# Editing a minibinder against a YjgF-like protein

This site poses a problem of mixed chemistry: greasy side chains lie among charged and polar ones, across helices and loops. A binder must cover the former without burying the latter unpartnered. The target is a YjgF-like protein from leotiomyceta, and the binder has 83 residues.

Target: MKKYHSTTSPFEQRIGYYRAVRHGQQIFVSGTTAVDPTSPPSAPKILFPGDARQQAQVALTECIKAVQALGGKGAESIVRVRMFVARNDICGDVGEGFRQVLGKQNGEEFGAAATMIVVHDGFIDRDMLVEIEVDAIV

Starting binder: QSSSSRSQGRHFFSNIFPVEEYKTGKYKLTKESVKYNLTFMLETFEFSPELEEKAKELLKDVDNLDKEEILARLEEIKELIKQ

A model of the two together, with the target as the first chain:
Amino acid sequence: MKKYHSTTSPFEQRIGYYRAVRHGQQIFVSGTTAVDPTSPPSAPKILFPGDARQQAQVALTECIKAVQALGGKGAESIVRVRMFVARNDICGDVGEGFRQVLGKQNGEEFGAAATMIVVHDGFIDRDMLVEIEVDAIV
Amino acid sequence: QSSSSRSQGRHFFSNIFPVEEYKTGKYKLTKESVKYNLTFMLETFEFSPELEEKAKELLKDVDNLDKEEILARLEEIKELIKQ
Repeated sequence: MKKYHSTTSPFEQRIGYYRAVRHGQQIFVSGTTAVDPTSPPSAPKILFPGDARQQAQVALTECIKAVQALGGKGAESIVRVRMFVARNDICGDVGEGFRQVLGKQNGEEFGAAATMIVVHDGFIDRDMLVEIEVDAIV
Repeated sequence: QSSSSRSQGRHFFSNIFPVEEYKTGKYKLTKESVKYNLTFMLETFEFSPELEEKAKELLKDVDNLDKEEILARLEEIKELIKQ
């Protein structure tokens, strides 16, 4: 049976999707941006405009919270990360945000399979610089 | 199993608050990012009681501190993590 996790993020309500879905031992987290979850659906606010490193950190930490909410061990349970980036010139900043949250650690086996792709025309809000989805196995 | 949670908390803090890069200006230190990251750390990982107290105090004080004061407090917490 599927288990669902919702947050107060305005786009979950507007579009009709869940933050994450679990089936058996697999957890799938929806594409996540640095949107302020307390902002109203009619006026979503993007955190840290102009800062792709921090937006990547926010998106990844929100993904980690969603994994934990469905019974995962947080970052340790994540096996796949997909990062969609608004422009070529900020890929380095997004990569640094990824390294700081989920990058492998010296001397330890830690990390996930990762993809980074630049999307043409960006996202639904001009201040969104990165969108991240993850898969986890518990 | 909470043993990996403490190790990940140490890793997360050290990477999310790169104090030297803030001092040199490579990364922009903002009160908003400090508050977001401290809140996430405290909700997600286990730390020593002393470290939790220092982090909670910084979270309460951050709006009233200048950048140098925030960096000094982050360095203080970073030293506690090494213990």

Nothing here is measured in a lab; structures and outcomes alike are computed. Each variant is compared with the working design, the best so far. Edited residues belong to the binder, and their contact partners to the target.

## S4A, Q8N and N15T

Ser4 hydrogen-bonds to Glu76, Gln8 grazes that region, and Asn15 packs against Gln100 and hydrogen-bonds to it. The modelled interaction is essentially unchanged, so the working design stays. Thr15 preserves the Gln100 contacts, while Ala4 loses its bond, which may therefore matter little.

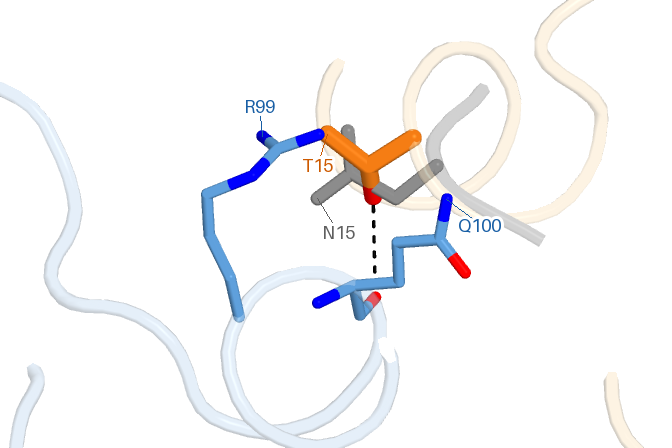
N15T beside target Arg99 and Gln100, with the old side chain gray, the new one orange and target residues blue. Here and below, any dashes link polar atoms that lie close in one sampled model; the text counts only contacts that most of the models share.

## N15Y and F40Y

Asn15 holds Gln100, while Phe40, in the third helix, rests on Thr61, Ile64 and Lys65. The modelled interaction gets weaker. No reliable pose emerges, so crowding by either tyrosine is only a guess.

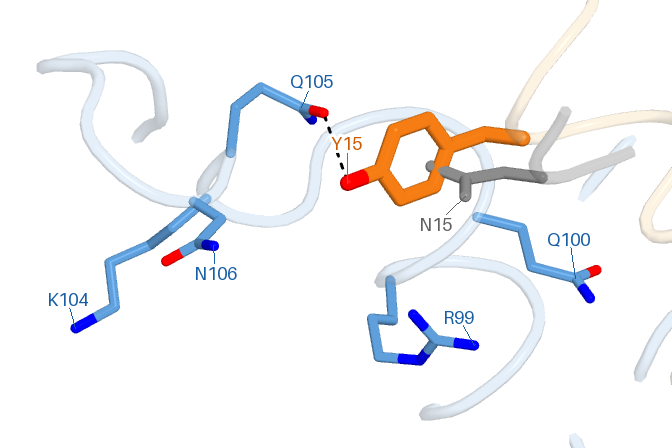
N15Y near target Gln100, Gln105 and Asn106.

## H11I and N37H

His11, in the first helix, lies against Gln105; Asn37 brushes Gln54 and Gln57. The modelled interaction gets stronger, and both edits enter the working design. Ile11 also reaches Glu108, while His37 makes only light contact. Binder Ser7, Tyr27 and Ser33 gain hydrogen bonds, suggesting better overall seating.

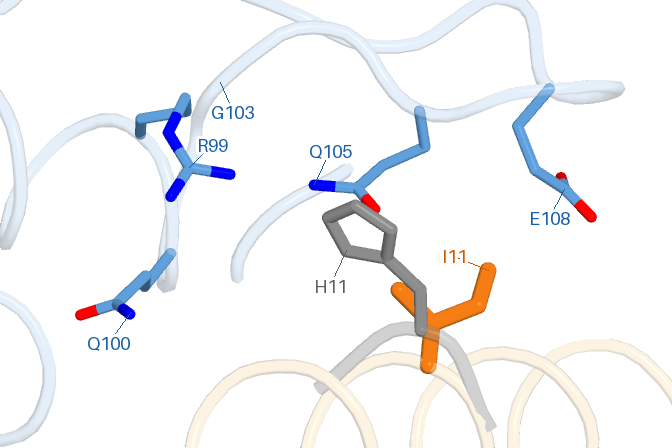
H11I near target Gln105 and Glu108.

## N15S, K26R and F40T

Asn15 now bonds to Gln105 as well as Gln100, Lys26 grazes Glu96, and Phe40 covers Thr61, Ile64 and Lys65. These edits weaken the modelled interaction. Ser15 loses Gln105, Arg26 finds no steady partner, and Thr40 keeps only Thr61. The pose shifts, perhaps because less surface is covered.

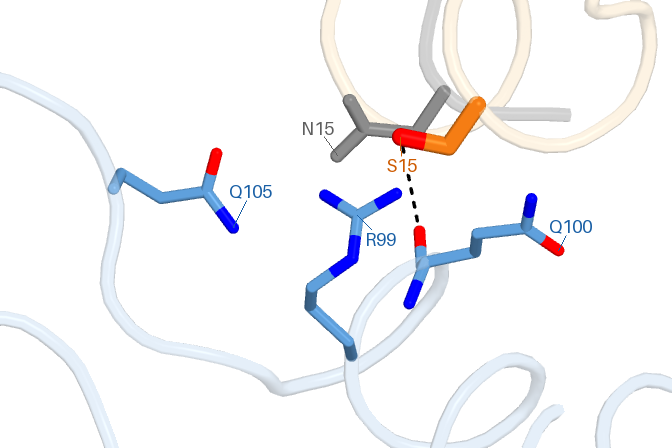
N15S beside target Gln100 and Gln105.

## R10K, S33M and L65M

Ser33 touches Phe48 and hydrogen-bonds to Gln54; Arg10 and Leu65 have no steady partners. A stronger modelled interaction results, and all three edits are carried forward. Met33 packs on Phe48 and Gln54, and its flexible, nonpolar chain plausibly suits the aromatic ring. Binder Tyr22 and His37 also gain hydrogen bonds, to Arg53 and Gln54 respectively.

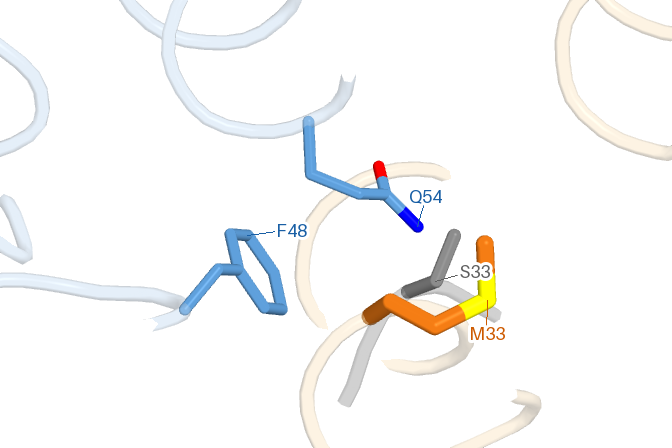
S33M beside target Phe48 and Gln54.

## N15S and T30I

Asn15 currently bonds to Gln100 and Asn106, and loop residue Thr30 skims Phe48. Here the modelled interaction weakens. Ser15 keeps those bonds and Ile30 packs on Phe48, so the local contacts do not explain it, although binder His37 loses its bond to Gln54.

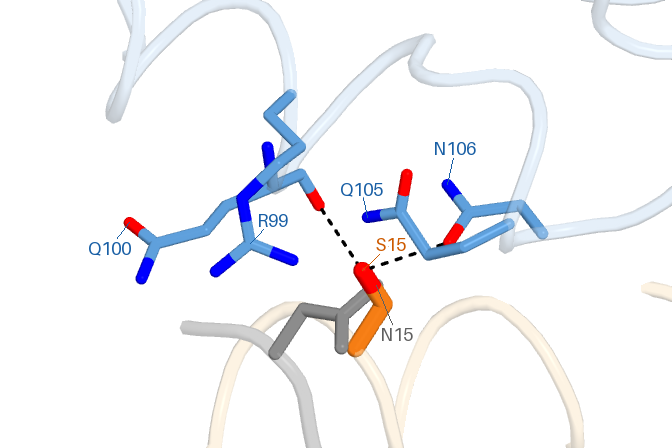
N15S near target Gln100 and Asn106.

## I11E, P18N and M33S

Ile11 leans on Asn106, Pro18 has no steady partner, and Met33 covers Phe48 and Gln54. The modelled interaction becomes far weaker. Glu11 moves against Phe110, Ser33 regains its Gln54 bond, and binder Asn15 loses its bond to the Gln100 backbone. Trading nonpolar side chains for polar ones may be the cost.

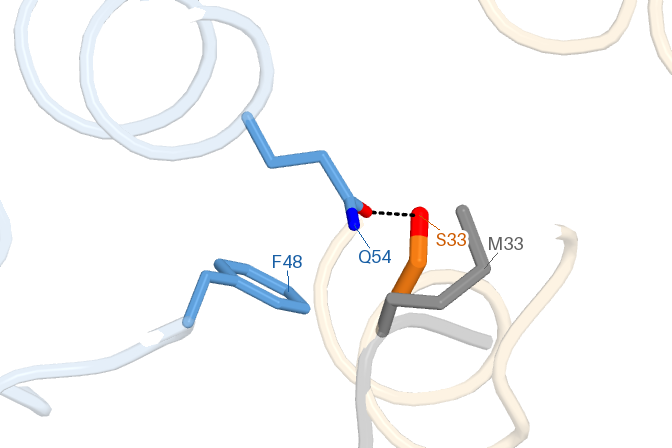
M33S beside target Phe48 and Gln54.

## K26H, Y36F and F40L

Lys26 forms a salt bridge with Glu96. Tyr36 packs on Val58 and Thr61 and bonds to Glu62, while Phe40 touches Thr61 and Lys65. The outcome is a weaker modelled interaction. In a shifted pose, Phe36 meets Leu47, Phe48 and Val58, and Leu40 retains only Thr61. Losing the salt bridge and the tyrosine's bond may outweigh this new packing.

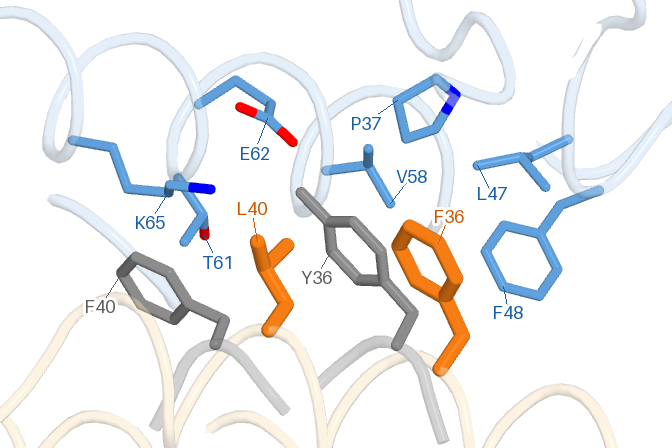
Y36F and F40L among target Leu47, Phe48, Val58 and Thr61.

## F12E and E32Q

Phe12 packs on Val101. Glu32 pairs with Lys45 and touches Leu47 and Phe48, but sits near the like-charged Asp36. The modelled interaction gets much weaker, with no dependable pose. Placing a charge against valine could be responsible, as could removing the salt bridge.

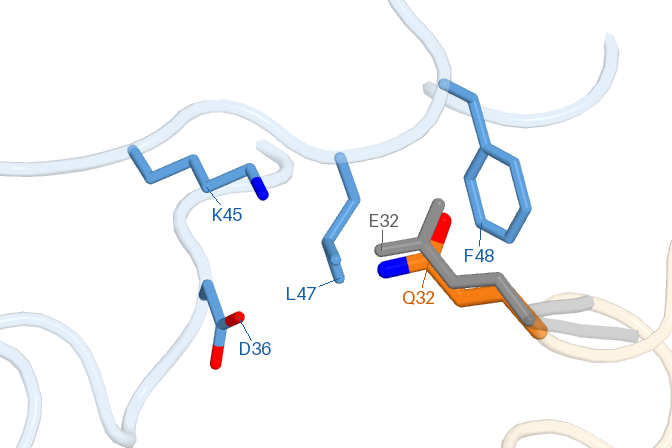
E32Q near target Asp36, Lys45, Leu47 and Phe48.

## F12H, N15L and Y22F

Phe12 contacts Val101, Asn15 bonds to Gln100 and Asn106, and Tyr22 bonds to Arg53. Together the edits make the modelled interaction weaker. His12 hardly reaches Val101, Leu15 only packs on Gln100, and Phe22 loses contact. Neither of the last two side chains can hydrogen-bond, which probably contributes.

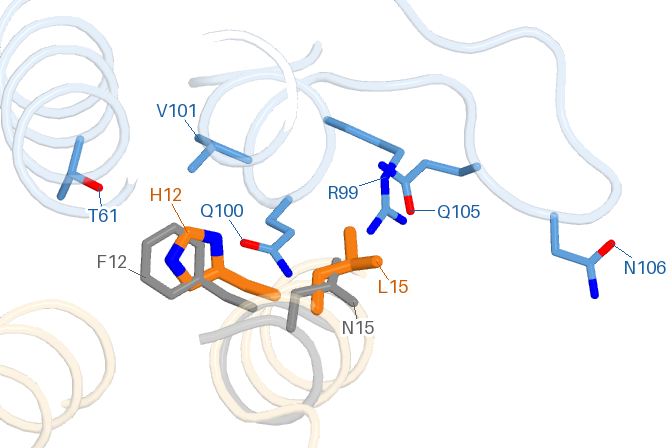
N15L and F12H near target Gln100, Val101 and Asn106.

## Q8L, Y22D and E32D

Gln8 lightly touches Glu76 and Phe110, Tyr22 bonds to Arg53, and Glu32 pairs with Lys45. The modelled interaction weakens sharply. Without a trustworthy pose the cause is unclear, though the shorter aspartates may fall short of their partners.

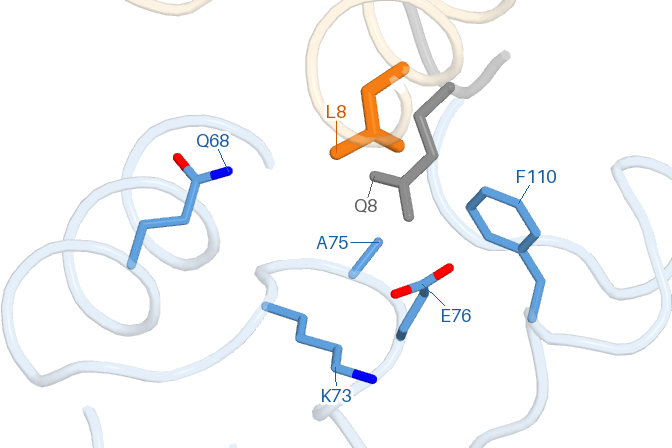
Q8L near target Glu76 and Phe110.

## Y27Q and M33N

Loop residue Tyr27 packs on Arg53 and Glu96 and bonds to Glu96 and Gln100; Met33 covers Phe48 and Gln54. A far weaker modelled interaction follows. The pose is unresolved, but both replacements are smaller and more polar, so lost packing is plausible.

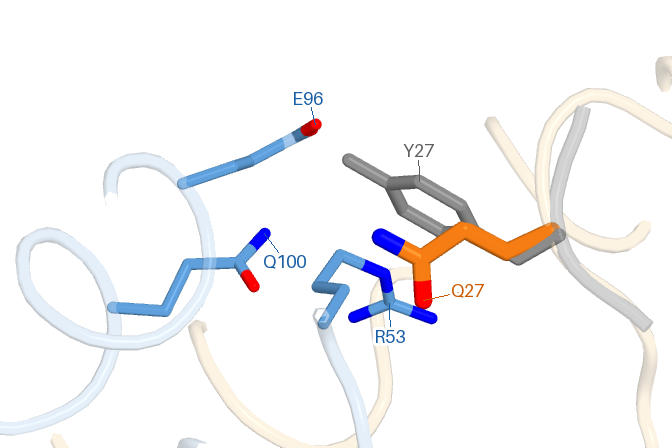
Y27Q, laid onto the earlier design's pose, near target Arg53, Glu96 and Gln100.

## N15P, Y27H and E32L

Asn15 and Tyr27 both bond to Gln100, and Glu32 pairs with Lys45. The modelled interaction is much weaker, and no credible pose appears. Proline may distort the first helix, histidine lacks tyrosine's reach, and leucine cannot form a salt bridge; their effects cannot be separated.

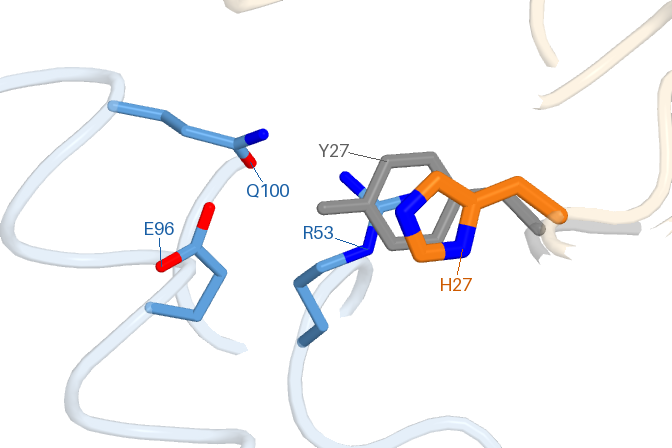
Y27H near target Arg53, Glu96 and Gln100.

## E32D, M33L and Y36T

Glu32 pairs with Lys45, Met33 covers Phe48 and Gln54, and Tyr36 contacts Val58, Thr61 and Glu62. This variant weakens the modelled interaction. Leu33 keeps methionine's partners, but Asp32 loses the salt bridge and Thr36 packs only on Phe48. The thinner contact along this helix may explain the decline.

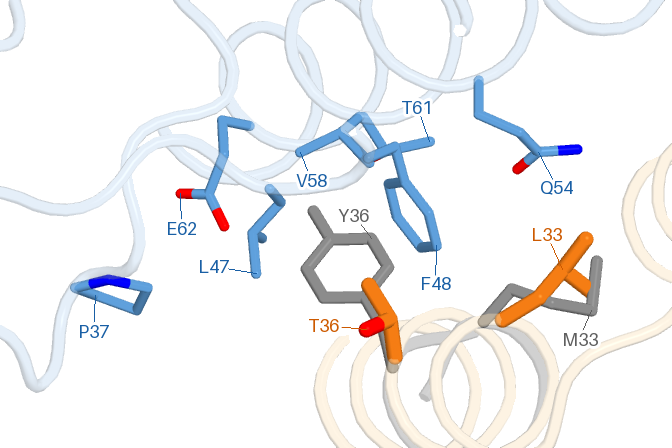
Y36T and M33L near target Phe48, Gln54 and Val58.

## Y36V, F40L and E52I

Tyr36 contacts Val58, Thr61 and Glu62, Phe40 touches Thr61 and Lys65, and Glu52, in the fourth helix, has no steady partner. The modelled interaction gets far stronger, and all three edits join the working design.

Val36 packs on Leu47 and Phe48, while Leu40 takes over the tyrosine's former partners. Binder Gln8 gains bonds to the backbone of Lys73 and Ala75, though it also does so in weaker variants. F40L appeared earlier with Phe36 and fared worse, so a small nonpolar neighbour may be what lets leucine settle. Ile52 has no steady contact, but an indirect contribution remains possible.

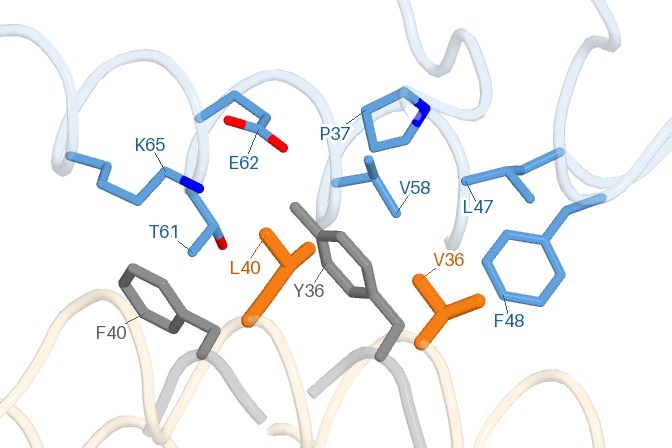
Y36V and F40L among target Leu47, Phe48, Val58, Thr61 and Glu62.

## Q8E and T44V

Gln8 bonds to the backbone of Lys73 and Ala75, and Thr44 packs on Thr61, Ile64 and Lys65. The modelled interaction comes out weaker. Val44 keeps threonine's contacts, although binder Phe45 loses Ile64. Glu8 bonds to the backbone of Ala75 and Glu76 but approaches Glu76's negative charge, making repulsion a likely factor.

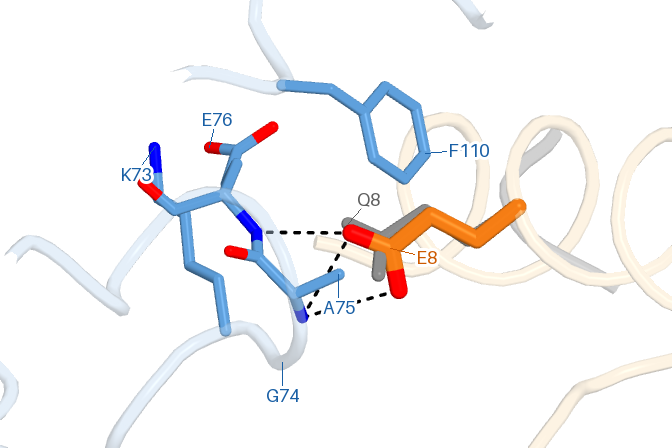
Q8E near target Lys73, Ala75 and Glu76.

## What the target wants

The best design carries R10K, H11I, S33M, Y36V, N37H, F40L, E52I and L65M. Its predicted interface is confident, and its modelled interaction is far stronger than at the start.

Final binder: QSSSSRSQGKIFFSNIFPVEEYKTGKYKLTKEMVKVHLTLMLETFEFSPELIEKAKELLKDVDNMDKEEILARLEEIKELIKQ

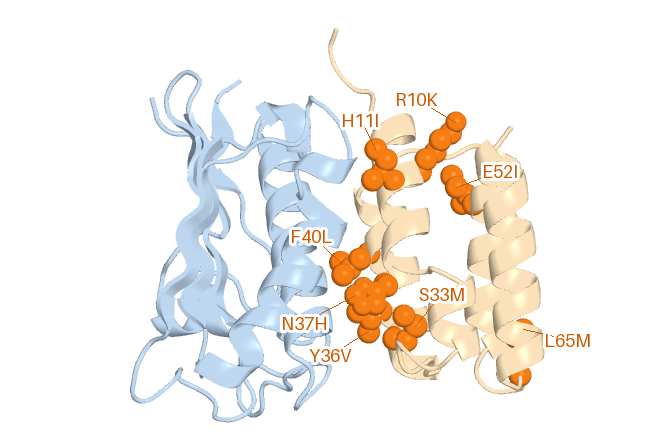
The final complex, with the target pale blue, the binder pale orange and side chains that differ from the start as orange spheres.

Because edits came in groups, single-position preferences are inferences. The predictions favor a nonpolar face on the binder's third helix: Met33 and a compact Val36 against target Leu47 and Phe48, with Leu40 over Val58, Thr61 and Glu62. Alongside, binder His37 bonds to Gln54 and Gln57, Glu43 pairs with Lys65, and Thr44 and Phe45 cover Ile64.

In the binder's first helix, they favor neutral Gln8, nonpolar Ile11 and Phe12, and a small polar residue at 15, asparagine or possibly threonine, for target Gln100. Binder Tyr27 supplies both a ring and a hydroxyl for the patch formed by Arg53, Glu96 and Gln100.

The predictions argue against acidic residues at binder positions 8, 11 and 12, serine, proline or bulky side chains at 15, small polar residues at 33, and replacing Tyr27 or Glu32.